The starting design was a 67-residue minibinder modelled against a roadblock/LC7 domain-containing protein from Nitrogeniibacter aestuarii.

Target sequence: MDKKLNRILTDIDAMNGVEGSAIVDFRSGMVIYTSPGFDDEATPLAEATSDYWRLYERQSGAFNALGPLKISIMIHEKKRLTMLPCGEGLMCLVQTAKVDDIDWLELQRKVLCLHNTFLNGPSGG

Starting design: MELTERIRELIRRLQESGLSSQEALNRAISAASRLLDDDPDYDAVLVNISDGPDGRWYLLAMPIRKR

Modelled complex:
Amino acid sequence: MDKKLNRILTDIDAMNGVEGSAIVDFRSGMVIYTSPGFDDEATPLAEATSDYWRLYERQSGAFNALGPLKISIMIHEKKRLTMLPCGEGLMCLVQTAKVDDIDWLELQRKVLCLHNTFLNGPSGG
Amino acid sequence: MELTERIRELIRRLQESGLSSQEALNRAISAASRLLDDDPDYDAVLVNISDGPDGRWYLLAMPIRKR
């Protein structure tokens, strides 16, 4: 992982309410990156969310009028799991506590930085 | 009233509200979280925002029932 990507991922993990994050290739379900706070359970979550994301994309006729998916949030009893596109075939998973003061706009802006970094050649540092 | 009906009404009102997508998202998450806490028949609520091809945003929400 290059230094710019690591900085952005560290900044996401430092946001209030964020417990952990991952980058997933949703075509394969493979985890590319897991933050220290996203524990050994990241692989099953990556596989499940990749199945969901691929299903959403396969329903293009039903969802075309809505446009591209910008953010998807699964709200559970104790936690939220947020899925955001961050590159071709890639999504960012962010797990947050169930608190009212999550800055969803800032999260989206930071993930857009990941997206732009992947587009502009992440291996160049 | 069932969670599904409550969520649909919430989404309809937010979609028609004139709010920005960010304001609508924040309200949807907060309200869905509270409604989910009150209904033991559901495991989760999935909330999606999309950018429409016409420059409008669209909000969908789907409650997920326990098996």
């Amino acid at each position: 992982m290059d230094k710019k990507l690591n900085r952005i991922l560290t900044d996401i993990d430092a946001m209030n309410g964020v417990e952990g994050s991952a980058i997933v290739d949703f075509r394969s379900g493979m985890v590319i990156y897991t933050s220290p706070g996203f524990d050994d359970e990241a692989t099953p979550l990556a596989e499940a969310t990749s199945d969901y994301w691929r299903l959403y994309e396969r329903q293009s006729g039903a969802f075309n009028a809505l446009g591209p998916l910008k953010i998807s949030i699964m709200i559970h009893e104790k936690k939220r799991l947020t899925m955001l596109p961050c590159g071709e075939g890639l999504m960012c998973l962010v797990q947050t506590a169930k608190v009212d003061d999550i800055d969803w706009l800032e999260l989206q802006r930071k993930v857009l930085c990941l997206h732009n970094t992947f587009l502009n050649g992440p291996s160049g540092g | 009233m069932e969670l599904t009906e409550r969520i649909r009404e919430l989404i309809r009102r937010l979609q028609e509200s004139g709010l920005s997508s960010q304001e609508a998202l924040n309200r949807a998450i907060s309200a869905a979280s509270r409604l989910l806490d009150d209904d033991p028949d559901y495991d989760a609520v999935l909330v999606n925002i999309s950018d429409g091809p016409d420059g409008r945003w669209y909000l969908l929400a789907m409650p997920i029932r326990k098996r």

The binder's first strand, from Val45 to Gly52, formed backbone hydrogen bonds along the target segment from Leu66 to Ile75. Its second helix laid Leu25 and Ile29 on a hydrophobic patch comprising target Ile71, Ile73, Ile75 and Trp104, while its Asp37 and Asp51 formed salt bridges with target Lys98 and Lys70, respectively. All structures and binding changes described here were computational predictions rather than experimental observations. Residues belong to the binder unless marked as the target's.

## Positions 47 and 53

Histidine in place of Val47, with isoleucine in place of Pro53, made no appreciable difference to predicted complex formation. His47 hydrogen-bonded to target Tyr52 and Ser72, and the backbone bonds to target Ile73 and Ile75 passed from Val47 and Val45 to Leu46 and Ala44. This part of the strand apparently adapted by slipping one residue. Ile53 made no lasting contact.

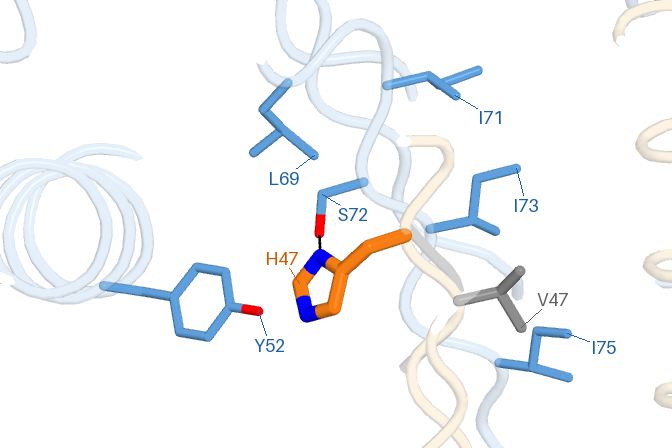
Histidine (orange) in place of Val47 (gray), with target residues including Tyr52, Ser72 and Ile73 in blue. In every panel, a dashed line is a polar contact in that particular model; only those that persist from model to model count as bonds in the text.

## Position 52

With alanine in place of Gly52, predicted binding held steady. The backbone hydrogen bond to target Leu66 gave way to a glancing contact, suggesting that this bond at the strand's end was dispensable.

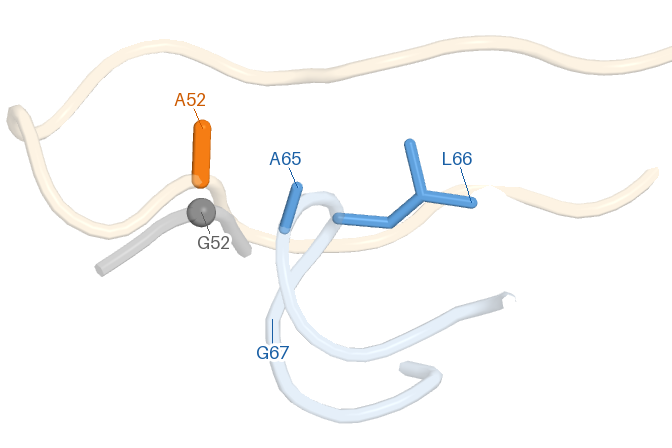
Alanine in place of Gly52, beside target Ala65, Leu66 and Gly67.

## Position 53

The mutant with serine in place of Pro53 was predicted to bind much like the parent sequence. Proline had only grazed target Ala65 to Gly67, and serine found no steady partner, so this loop position probably contributed little.

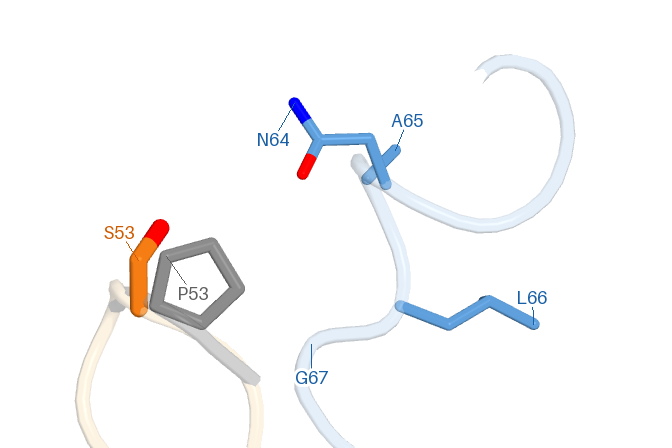
Serine in place of Pro53, with target Asn64 to Gly67.

## Positions 33 and 43

Proline in place of Ser33, with leucine in place of Asp43, brought a loss in predicted complex formation. Ser33 had hydrogen-bonded to target Arg80, whereas Asp43 had only brushed the target. The mutant could not be placed reliably. Proline may have distorted the second helix, but neither replacement was tested alone.

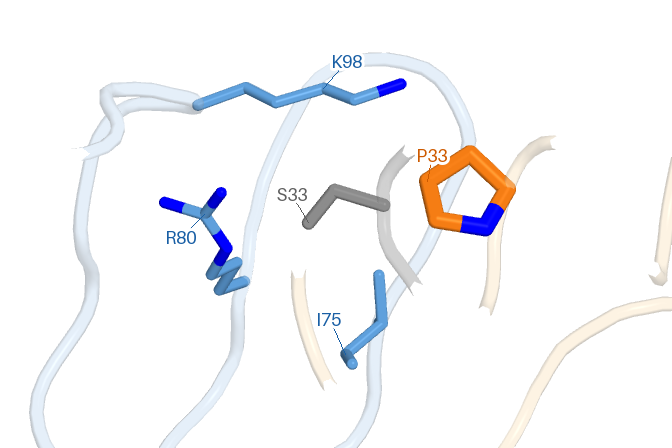
Proline in place of Ser33, with target Ile75, Arg80 and Lys98.

## Positions 47 and 51

With isoleucine in place of Val47 and glutamate in place of Asp51, predicted binding improved. Both strand residues kept their backbone bonds. The larger Ile47 now reached target Ile75, a suitably hydrophobic partner, while Glu51 rested against target Lys70 where aspartate had formed a salt bridge. The gain could not be assigned to either alone, and both entered the parent sequence.

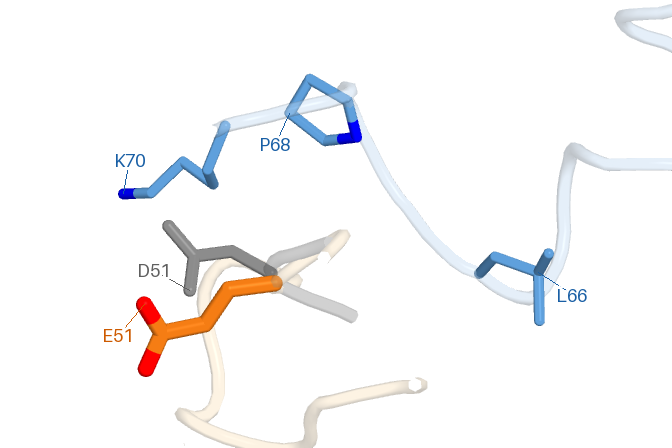
Glutamate in place of Asp51, beside target Leu66, Pro68 and Lys70.

## Position 47

The mutant with serine in place of Ile47 was a weaker predicted binder than the new parent sequence. No dependable arrangement of the complex emerged. A small polar side chain presumably could not cover target Ile75 as isoleucine had.

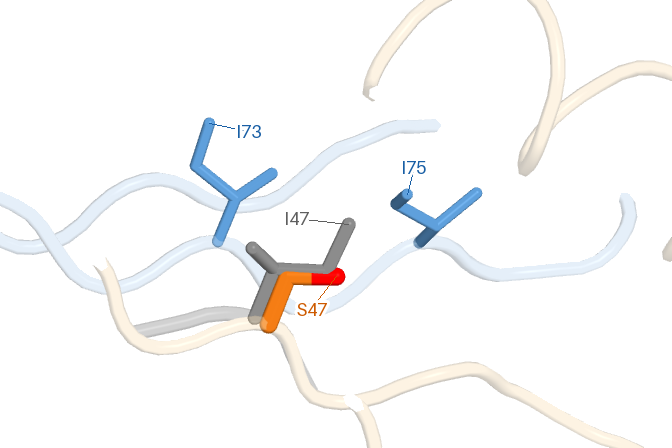
Serine in place of Ile47, with target Ile73 and Ile75.

## Position 22

Asparagine in place of Gln22 left predicted complex formation about the same. On the second helix, the shorter amide exchanged a hydrogen bond to target Gln108 for bonds to target Asp103 and the backbone of target Trp104 and Leu105. Packing lost elsewhere, against target Ile71 and Met74, may have offset them.

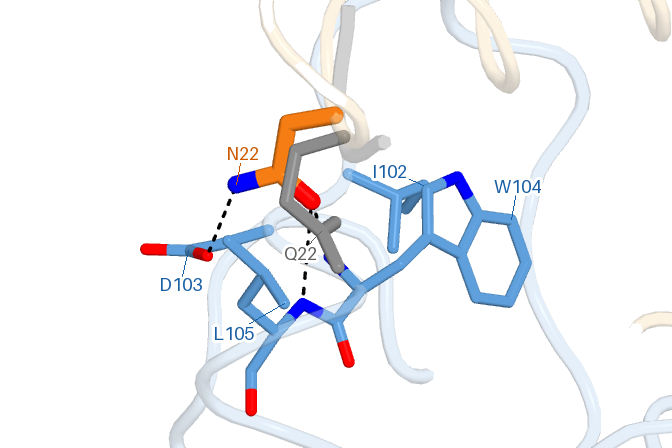
Asparagine in place of Gln22, near target Ile102 to Leu105, with the old binder superimposed on the new pose.

## Positions 25 and 46

With tyrosine in place of Leu25 and phenylalanine in place of Leu46, modelled binding weakened. Leu25 had lain against target Ile71, Ile73 and Trp104, but tyrosine instead hydrogen-bonded to target Gln108. Phe46 retained leucine's contacts with target Tyr52 and Met74. Leaving the hydrophobic patch was a plausible cause, although the replacements were not separated.

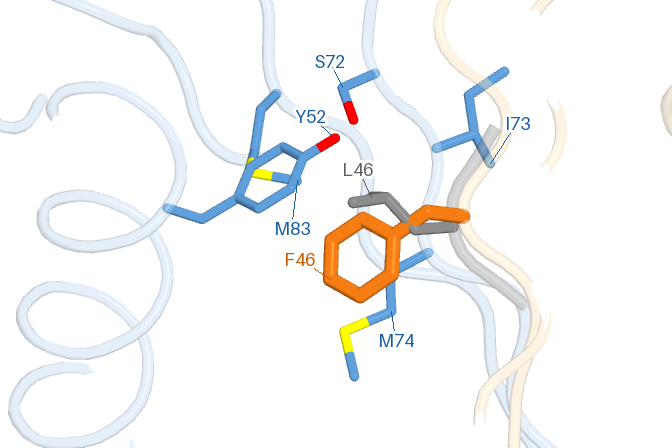
Phenylalanine in place of Leu46, near target Tyr52, Met74 and Met83.

## Positions 46 and 64

The mutant with glutamate in place of Leu46 and asparagine in place of Ile64 was predicted to bind more weakly than the parent sequence. Glu46 still lay against target Tyr52 and Met74, while Asn64, on the second strand, nearly lost isoleucine's contact with that methionine. Either polar group may have been ill suited to this largely nonpolar surface.

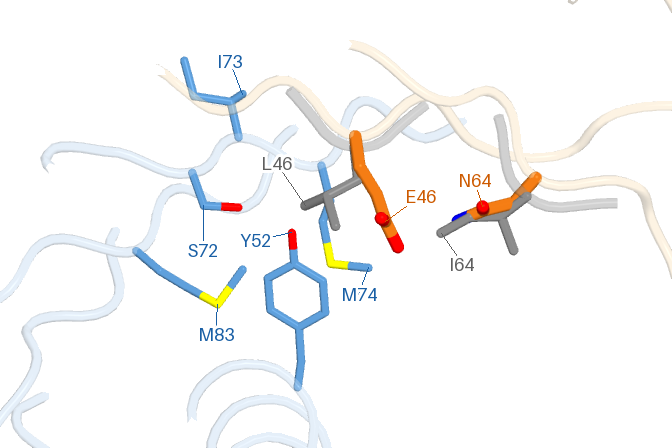
Glutamate in place of Leu46 and asparagine in place of Ile64, with target Tyr52 and Met74.

## Position 64

Aspartate in place of Ile64 produced a loss in computed complex formation. Unlike isoleucine, it made no sustained contact with target Met74, and Ala44 also lost its packing there. The methionine appeared to favor a hydrophobic neighbor.

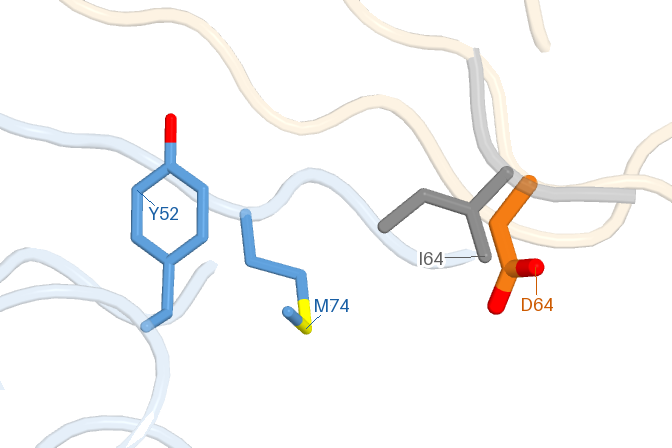
Aspartate in place of Ile64, with target Tyr52 and Met74.

## Position 47

With proline in place of Ile47, predicted binding weakened greatly. The complex was too uncertain for contacts to be assigned. Proline lacks an amide hydrogen and constrains the backbone, so it probably disrupted the strand pairing that isoleucine had made with target Ile73.

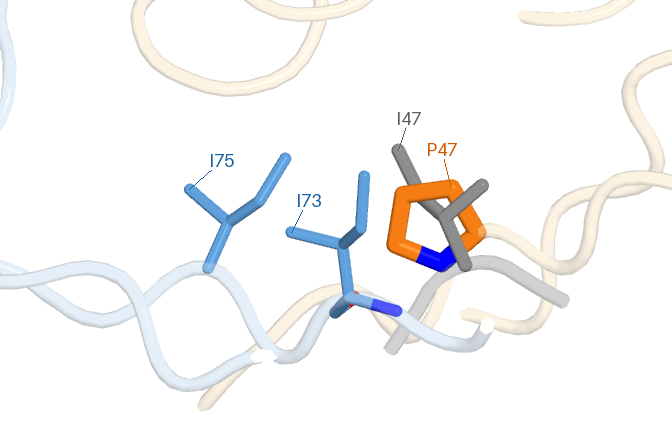
Proline in place of Ile47, with target Ile73 and Ile75.

## Position 46

The mutant with aspartate in place of Leu46 was a weaker predicted binder than the parent sequence. Aspartate kept the contacts with target Tyr52 and Met74 and added hydrogen bonds to target Tyr52 and Ser72. These probably did not repay the cost of stripping water from a charged group.

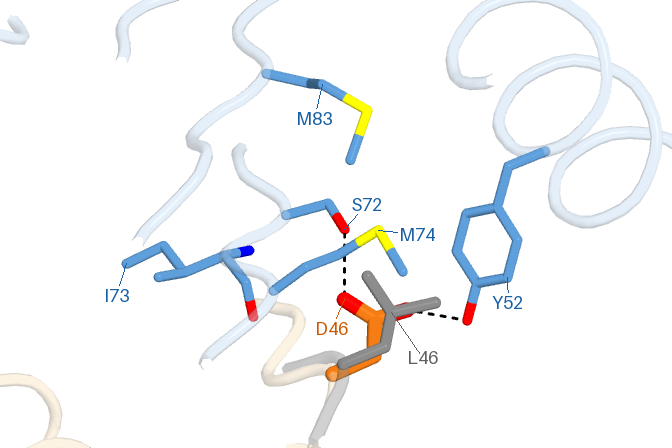
Aspartate in place of Leu46, near target Tyr52, Ser72 and Met74.

## Position 46 again

Isoleucine in place of Leu46 had no clear consequence for predicted complex formation. Like leucine, it rested on target Tyr52 and Met74, suggesting that aliphatic character mattered more here than branching.

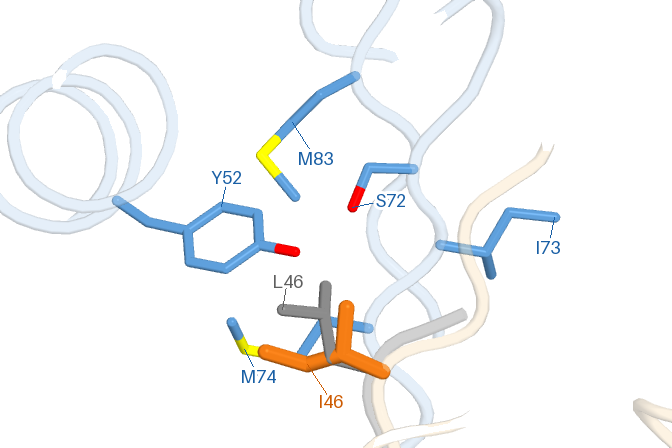
Isoleucine in place of Leu46, near target Tyr52, Ser72 and Met74.

## Position 49

With valine in place of Ile49, predicted binding improved greatly, and this mutant became the parent sequence. The smaller residue kept the backbone bonds to target Lys70 and Ile71 and the packing against the latter, so its own contacts did not explain the gain. Elsewhere, Gln22 gained contacts with target Asp103 and Trp104, while Leu25 left target Ile71 and Ser33 lost its bond to target Arg80. The helix may therefore have settled differently.

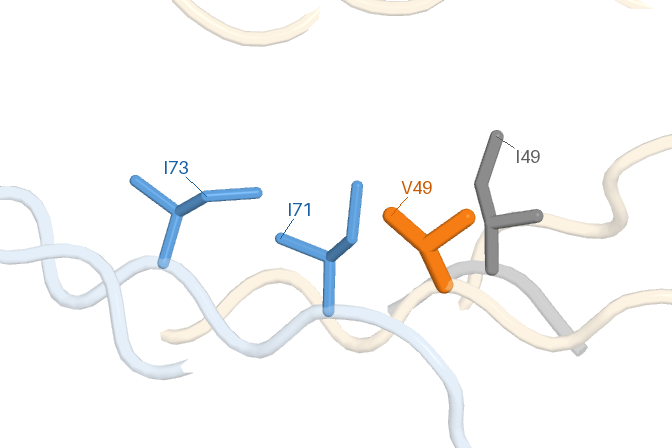
Valine in place of Ile49, beside target Ile71 and Ile73.

## Positions 22 and 29

The mutant with asparagine in place of Gln22 and valine in place of Ile29 roughly matched the parent sequence in predicted binding. Asn22 added a hydrogen bond to target Asp103, whereas the shorter Val29 kept target Ile75 and Arg80 but no longer reached target Ile73 or Trp104. The effects may have cancelled, or both may have been small.

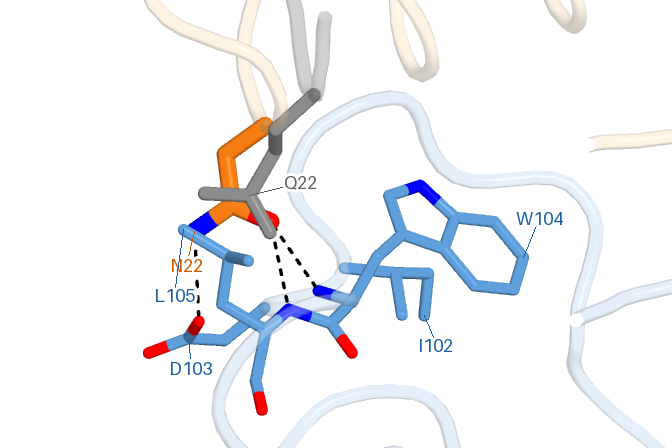
Asparagine in place of Gln22, near target Ile102 to Leu105.

## Position 50

With threonine in place of Ser50, modelled binding held steady. A hydrogen bond to target Tyr56 gave way to broader packing on that ring and target Leu66 to Leu69, while Glu51 lost its backbone bond to target Pro68. The added methyl group perhaps compensated for the lost bonds.

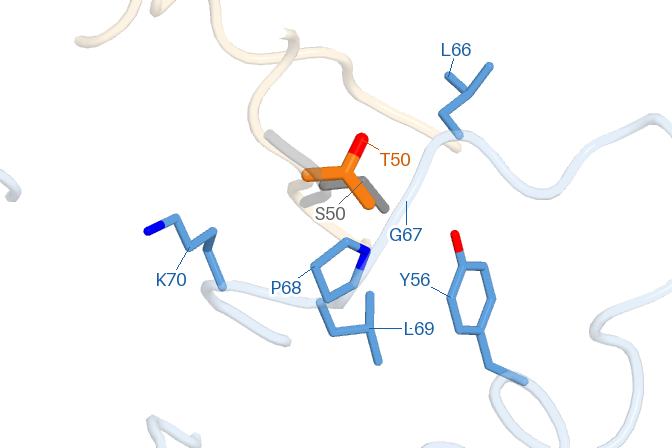
Threonine in place of Ser50, with target Tyr56 and Leu66 to Lys70.

## Position 51

Arginine in place of Glu51 caused a large loss in predicted complex formation. In the current parent sequence, glutamate had both lain against target Lys70 and formed a salt bridge with it. Arginine kept only the backbone bond to target Pro68, consistent with repulsion between two positive side chains.

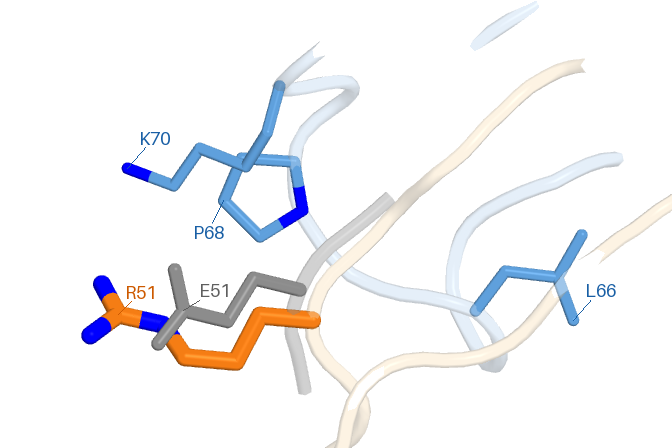
Arginine in place of Glu51, with target Leu66, Pro68 and Lys70.

## The resulting design

The best design carried isoleucine in place of Val47, valine in place of Ile49 and glutamate in place of Asp51, and was predicted to bind far better than the starting design.

Final sequence: MELTERIRELIRRLQESGLSSQEALNRAISAASRLLDDDPDYDAVLINVSEGPDGRWYLLAMPIRKR

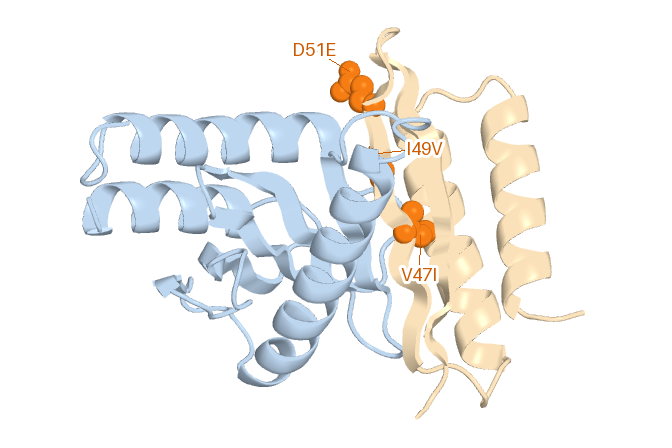
The final complex, with the target pale blue, the binder pale orange and side chains that differ from the start as orange spheres.

The predictions favored a binder whose first strand paired with target Pro68 to Ile75, carrying valine at position 49 and the combination of isoleucine at 47 with glutamate at 51, opposite target Lys70. Over target Tyr52 and Met74 they favored aliphatic side chains: leucine or isoleucine at 46, and isoleucine at 64. The second helix completed the interface, with Leu25 and Ile29 on the hydrophobic patch and either glutamine or asparagine at 22. Positions 50, 52 and 53 tolerated the replacements tried.

The predictions disfavored proline or serine at 47, a positive charge at 51, and acidic residues at 46 or 64, even where new hydrogen bonds formed. Tyrosine at 25, phenylalanine at 46, proline at 33, leucine at 43 and asparagine at 64 also warranted caution, although each was tested only alongside another replacement.